# Fitting a minibinder to a lipocalin-like domain

This site asks a binder to meet greasy and charged groups side by side. On the target, a lipocalin-like domain-containing protein, Ile88 and Phe93 share a stretch of strands with the acidic Glu91, Glu95 and Glu115. Nearby loops present Cys108, Tyr109, Gly110, Cys131 and Asp132. Every structure here is a prediction, and all binding outcomes are inferred from those models, never measured.

Target sequence: MKKSIIFCALLVLFCSCSNDNIKAVTTDYQGKWELYQMSGNIPNGETTGAAMEWQEYYFFNTDGSFTKSRTRNGTKTEISGTYIITKIQEESFLELTYKTNSELIGSCYGNNKEELTILPNSVLSSSWKNCDGPGLEYKKTN

Starting binder: QENYVRALERVLAENKTNEAYVRYIIRLLFRAIKNGGKEVQKELRRIVAKGLKTNPALRERVIEELEQIANRKQFSRKIRRFARKLLKLLKQ

Folding the sequences together gives this model.
């Protein structure tokens, strides 16, 4: 019995597009994505590198799982979940669902979900800034 | 600014019902609250209320999300007020 259906790739290829409007395969985003810039609601509040209030990255796996890690004040915290890729109109997103509630979840939703907008030049941008959260931008670093 | 109004109109015209569309609609509304003035916000509320008349299942899901937003203290008063105003239109 073969369960090694790479499943996400095959589903995307054979999908009638009735659910979630997924067009890209999860392998396109596999790897480490590091927070490289924070911004706030205060003008000229952008920070980079060591000046950022915390350090953070996602690691996305080809099987649709991910880990989010944050280091703040010397303490590393890590949580995990699953993700899918969704396209609506001309916008594409990674939509993350966490296994448990956590202060690491930066979301405008109240349901253990998080959303990263896929931007040009291999940038992921958190949607949390839309509801008074910080601006968080991520780049792939492998 | 006007791009998210047109995006909202196009999404509503697709007349689809799933959780991704619910989240996308809510996301566009948050953009309007953050970046738009009161008149843009009012226009977007009218557009959403009108567009959801023909999609009761999507309308009910959007109502459920707005009720959570209106009642969660972690959201600002501005966001909660917007949600309550839209709920009134949707429940007419």
């Amino acid at each position: 019995m073969k369960k090694s259906i790479i499943f996400c790739a095959l589903l995307v290829l054979f999908c009638s597009c009735s659910n979630d409007n997924i067009k890209a395969v999860t392998t396109d985003y596999q790897g480490k994505w590091e927070l490289y810039q924070m911004s706030g609601n205060i003008p000229n509040g952008e920070t980079t590198g060591a000046a950022m209030e915390w350090q953070e990255y996602y690691f996305f796996n080809t099987d649709g799982s991910f880990t989010k890690s944050r280091t703040r004040n010397g303490t590393k915290t890590e949580i995990s979940g699953t993700y899918i890729i969704t396209k609506i109109q001309e916008e594409s997103f990674l939509e993350l669902t966490y296994k448990t509630n956590s202060e690491l979840i930066g979301s405008c939703y109240g349901n253990n979900k998080e959303e990263l907008t896929i931007l040009p030049n291999s940038v992921l941008s958190s949607s949390w800034k839309n509801c008074d959260g910080p601006g968080l931008e991520y780049k792939k670093t492998n | 600014q006007e791009n998210y109004v047109r995006a909202l109109e196009r999404v509503l015209a697709e007349n689809k019902t799933n959780e991704a569309y619910v989240r996308y609609i809510i996301r566009l509304l948050f953009r309007a609250i953050k970046n738009g003035g009161k008149e843009v916000q009012k226009e977007l509320r009218r557009i959403v209320a009108k567009g959801l008349k023909t999609n009761p299942a999507l309308r009910e899901r959007v109502i459920e999300e707005l009720e959570q937003i209106a009642n969660r203290k972690q959201f600002s008063r501005k966001i909660r007020r917007f949600a309550r105003k839209l709920l009134k239109l949707l429940k007419q």

The binder is a helical protein of 92 residues. Each step mutates the template, meaning the best design so far, and is judged against it.

## Binder helix 2 and its surroundings

Step 1, I79T in binder helix 5, is predicted to be neutral. Ile79 packs against target Cys131, whereas the smaller, more polar threonine only grazes target Asp132, and binder Ser76 loses its hydrogen bond to that aspartate. The contacts do not explain why these losses cost so little. The template keeps Ile79.

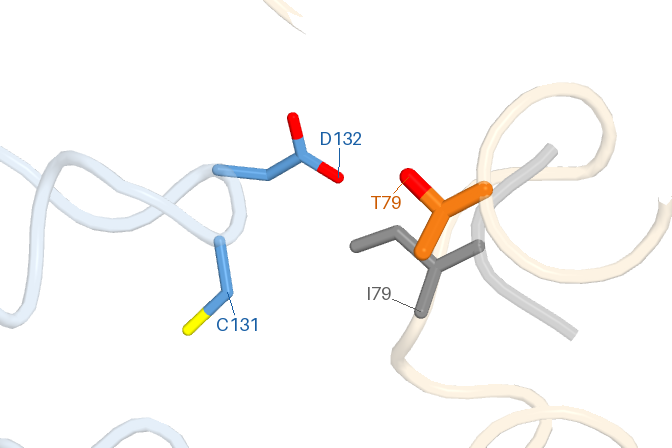
I79T near target Cys131 and Asp132, with the old side chain in gray, the new one in orange and target residues in blue. Each close-up shows one of several predicted models, with close polar atoms joined by dashes; only those that persist from model to model count as bonds in the text.

In step 2, Y24K in helix 2 gives a predicted loss and is dropped. Tyr24 lies against target Ile88, Glu91 and Phe93 and hydrogen-bonds to Glu91. Lysine could in principle pair with the glutamate, but this variant has no reliably modelled pose. Losing the ring's broad surface is therefore only a tentative explanation.

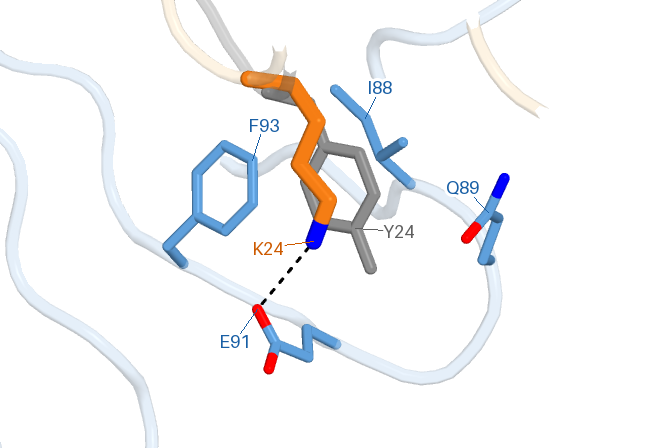
Y24K with target Ile88, Gln89, Glu91 and Phe93.

Step 3 makes N18R in a binder loop, and computed binding holds level. Asn18 has no lasting target contact, and the longer arginine merely brushes target Asn21. The template is unchanged.

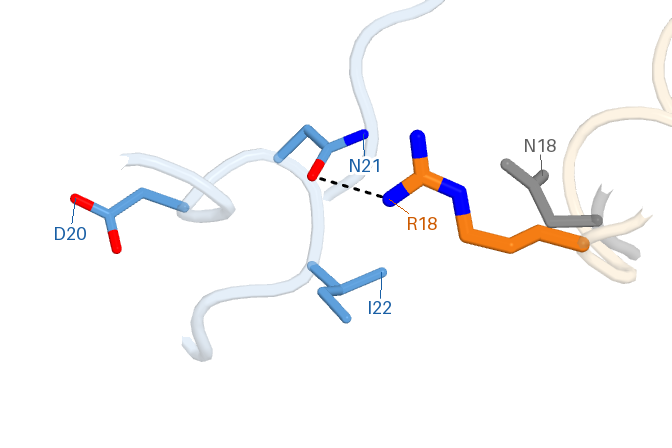
N18R with target Asp20, Asn21 and Ile22.

I26V, in step 4, is predicted to be neutral and is not adopted. Both side chains pack from helix 2 onto target Tyr109, so this contact seems to tolerate one carbon fewer.

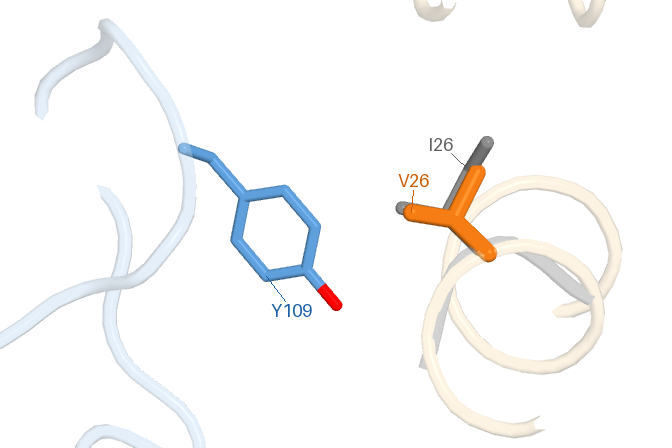
I26V beside target Tyr109.

Step 5, R27M in helix 2, brings a large predicted gain. Arg27 forms salt bridges with target Glu91 and Glu115, hydrogen-bonds to Thr117 and packs on Phe93. Methionine keeps only the Phe93 contact. Burying a charge means stripping away its water, a cost that salt bridges do not always repay, so a flexible nonpolar side chain plausibly suits this spot better. Met27 enters the template.

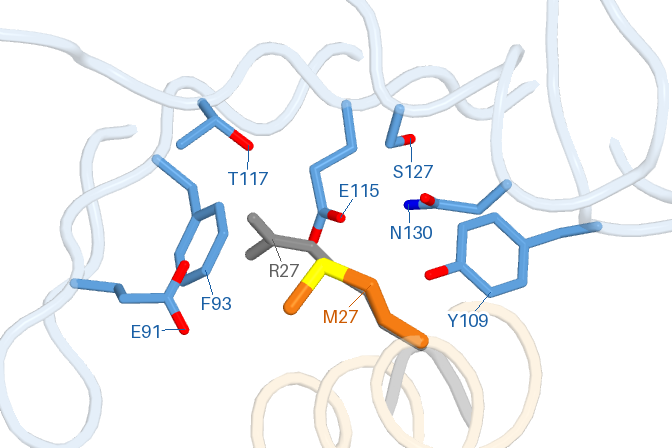
R27M among target Glu91, Phe93, Tyr109, Glu115, Thr117, Ser127 and Asn130.

## The target loops at Gly110 and Asp132

With R72Q in step 6, computed binding stays about the same. Arg72, in a binder loop, touches target Gly110 and hydrogen-bonds to its backbone, while glutamine hardly reaches it. Binder Glu65 picks up a hydrogen bond to that backbone and binder Gln68 packs there, which may compensate. The template retains Arg72.

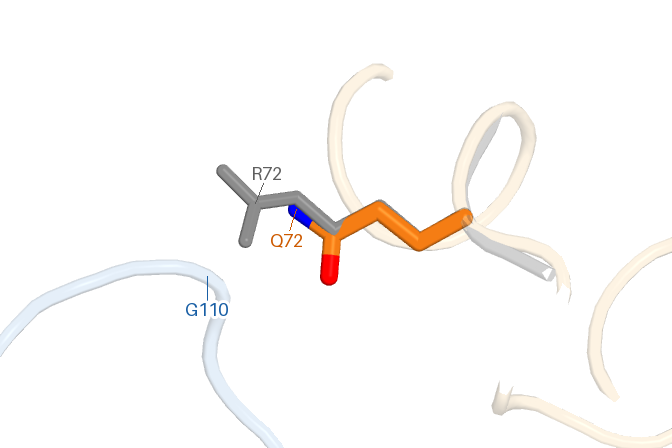
R72Q near target Gly110, with the old binder laid onto the new pose.

Computed binding goes up in step 7, with K78R in helix 5. Lys78 has no steady partner, but arginine forms a salt bridge with target Asp132, and binder Ser76 now packs against that residue too. The charge is unchanged, so the likely advantage is arginine's reach and its flat guanidinium group, which pairs well with a carboxylate. The mutation is carried forward.

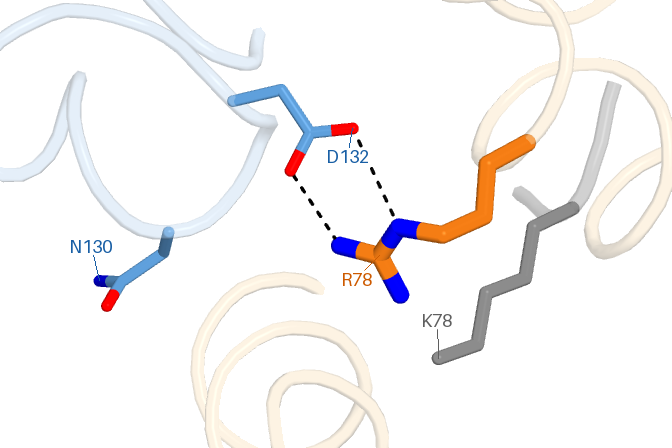
K78R with target Asn130 and Asp132.

## Helix 2 and the target strands

Step 8, L29H in helix 2, makes no appreciable difference to predicted binding and is set aside. Neither side chain holds a contact with the target. Elsewhere, binder Val11 gains packing on target Gln89 while binder Ser76 loses its packing on Asp132.

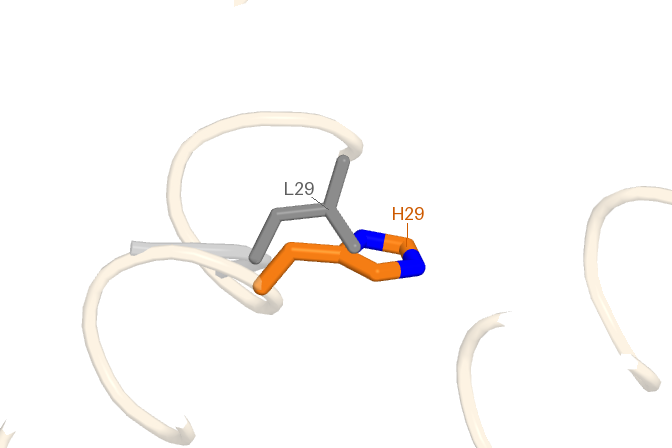
L29H, with no target residue close enough to be drawn.

Y24S in step 9 is predicted to be strongly deleterious. In this template Tyr24 spans target Ile88, Gln89, Glu91 and Phe93, with a hydrogen bond to Glu91. Serine reaches only Ile88. Binder Tyr21 also leaves Ile88 and binder Glu14 loses its hydrogen bond to Gln89, although Arg10 and Arg23 of the binder gain contacts. A hydroxyl on so short a side chain apparently cannot stand in for tyrosine, which stays.

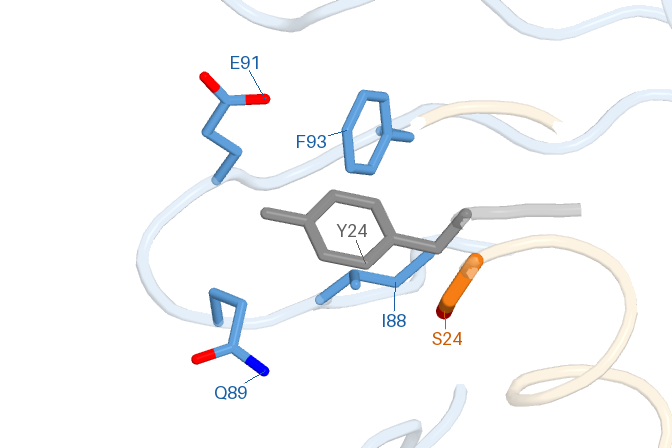
Y24S with target Ile88, Gln89, Glu91 and Phe93.

Step 10 tries Y24F, and computed binding goes down. Phenylalanine still packs on target Ile88 and Phe93 but loses Gln89 and Glu91, including the hydrogen bond. Among other shifts, binder Glu14 releases Gln89 and binder Arg72 bonds to the Tyr109 backbone. Since the mutation removes only the hydroxyl, that group probably helps anchor the ring. The template again keeps Tyr24.

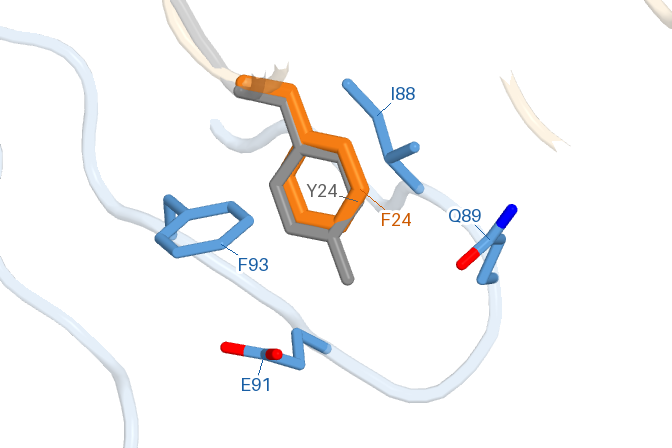
Y24F with target Ile88, Gln89, Glu91 and Phe93.

## Helix 4 and the binder loops

Step 11 combines Q68I and S76T, for a predicted gain. In helix 4, Gln68 only skims target Gly110 and Asn111, whereas isoleucine packs on Gly110, where the lack of a side chain lets a nonpolar group approach the backbone. In the binder loop, Thr76 keeps serine's hydrogen bond and packing with target Asp132 while adding a methyl group. Neither mutation is tested alone, so the credit cannot be divided. Both join the template.

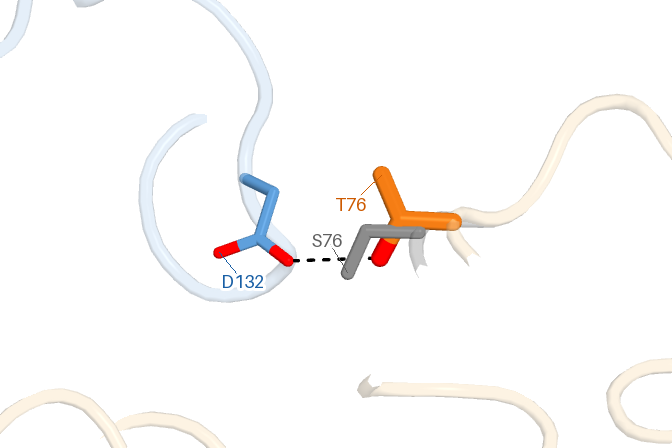
S76T beside target Asp132.

N15E, in step 12, leaves computed binding essentially unchanged. This binder loop position has no stable target contact before or after, so the new charge finds no partner there. It is not retained.

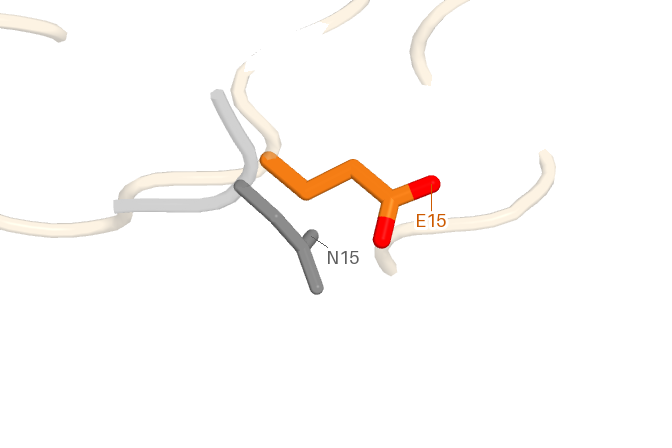
N15E, with no target residue near enough to be drawn.

## The binder's aromatic contacts

Step 13 pairs Y21I with Y24F in helix 2 and produces a large predicted loss. Ile21 packs on target Ile88, as Tyr21 does. Phe24 keeps all of tyrosine's packing partners but cannot make the hydrogen bonds that Tyr24 now forms with target Gln89 and Glu91. Binder Arg31 also loses its packing on Asn130, while binder Arg10 gains a hydrogen bond to Gln89. The missing hydroxyl fits step 10, but that step uses an earlier template, so the share due to Y21I is uncertain. Both mutations are discarded.

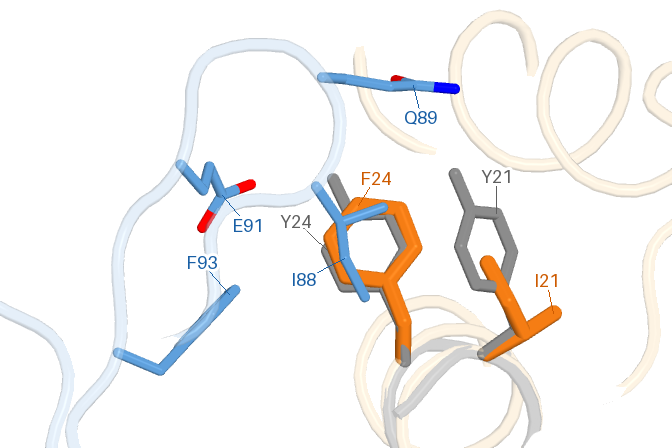
Y21I and Y24F with target Ile88, Gln89, Glu91 and Phe93.

In step 14, Y24W sends computed binding sharply down. Tryptophan packs on target Ile88 and Gln89 but gives up Glu91, Phe93 and both hydrogen bonds. The pose shifts, with binder Tyr21 leaving Ile88 and binder Arg31 gaining a salt bridge to Glu115. Taken together, the variants suggest that position 24 needs a ring of tyrosine's size with a hydroxyl at its tip, and the template keeps it.

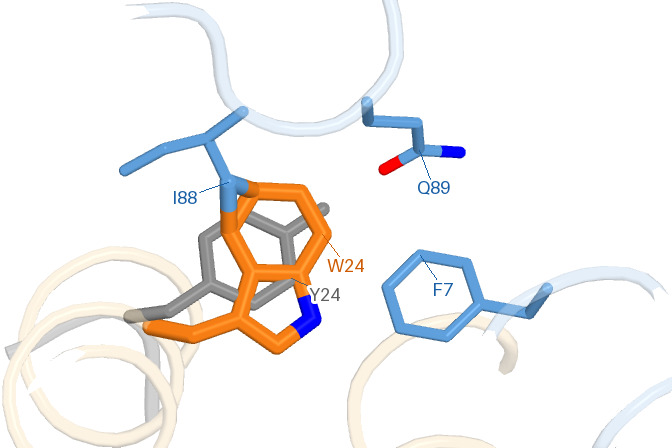
Y24W with target Phe7, Ile88 and Gln89, with the old binder laid onto the new pose.

Step 15, F75L in a binder loop, is predicted to be neutral. Phe75 packs on target Cys108 and Tyr109, and leucine on Cys108 and Cys131. Binder Arg72 gains backbone hydrogen bonds to Ser107 and Tyr109, while binder Glu65 loses its bond to Gly110 and Arg31 comes off Asn130. Either nonpolar side chain seems adequate, and Phe75 remains.

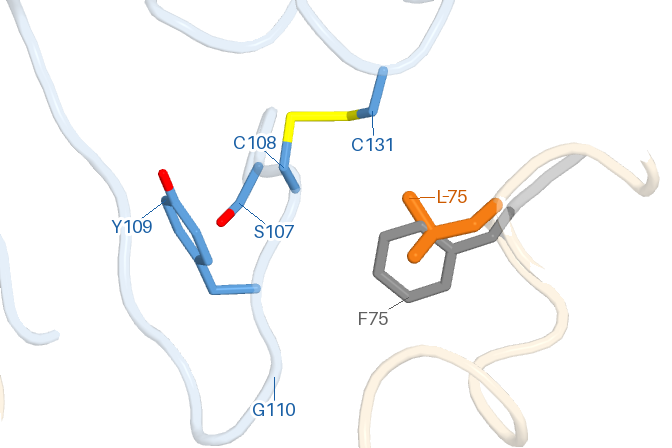
F75L with target Ser107, Cys108, Tyr109, Gly110 and Cys131.

## The rim near target Gln89 and Glu95

For A7L in step 16, computed binding is about level. In helix 1, leucine turns alanine's glancing contact with target Gln89 into packing, and binder Arg10 and Val11 engage Gln89 as well. Binder Tyr24 loses its hydrogen bond to that glutamine, so the changes may cancel. The template stays as it is.

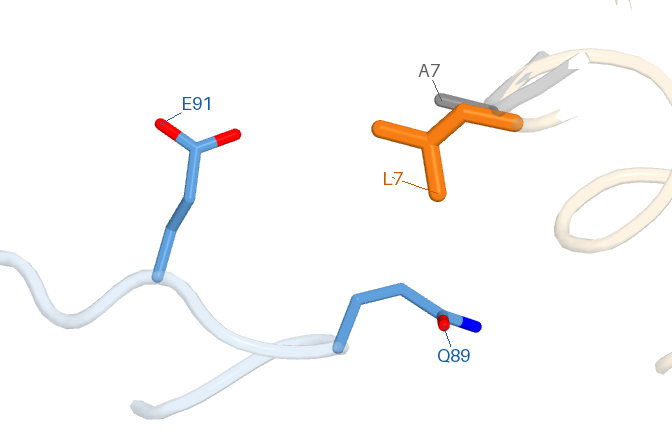
A7L with target Gln89 and Glu91.

Step 17 makes A20S and I47V together, with no clear predicted gain or loss. In helix 2, Ala20 lies at the fringe of target Thr86, Ile88 and Glu95, and serine adds a hydrogen bond to Glu95. Position 47, in helix 3, has no steady target contact in either form. Binder Arg23 gains packing on Glu95, and binder Arg10 and Val11 again engage Gln89 as Tyr24 loses its bond there. Neither mutation is kept.

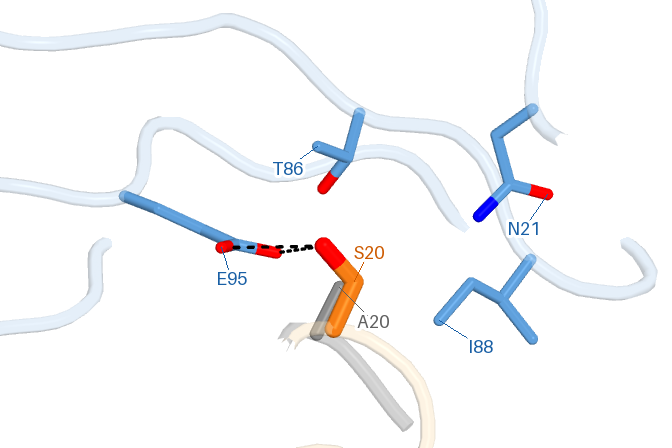
A20S with target Asn21, Thr86, Ile88 and Glu95.

## What the target asks of a binder

The best design is the template from step 11, carrying R27M, Q68I, S76T and K78R. Its interface is modelled with confidence, and its predicted binding is far better than that of the starting design.

Final binder: QENYVRALERVLAENKTNEAYVRYIIMLLFRAIKNGGKEVQKELRRIVAKGLKTNPALRERVIEELEIIANRKQFTRRIRRFARKLLKLLKQ

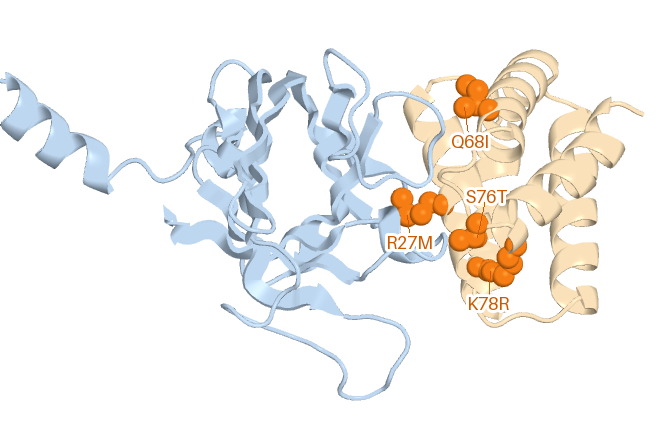
The final complex, with the target in pale blue, the binder in pale orange and side chains that differ from the start as orange spheres.

The predictions favor an interface built on binder helix 2. Position 24 calls for tyrosine, packing on target Ile88 and Phe93 and hydrogen-bonding to Glu91 and Gln89. Position 27 does better with nonpolar methionine against Phe93 than with arginine, despite the nearby acids. Binder Tyr21, Ile26 and Phe30 extend the packing to target Ile88, Tyr109 and the two loop cysteines, and binder Arg23 and Arg31 pair with Glu95 and Glu91.

At the target loops, the models favor arginine at binder position 78 for Asp132 and, as a pair, Ile68 against Gly110 and Thr76 at Asp132. Binder positions 26 and 75 tolerate somewhat smaller nonpolar side chains.

The predictions argue against replacing Tyr24 with lysine, serine, phenylalanine or tryptophan, and against keeping arginine at 27 merely for its salt bridges. The tested mutations that lie off the interface or add contacts near target Gln89 and Glu95 bring no clear computed benefit.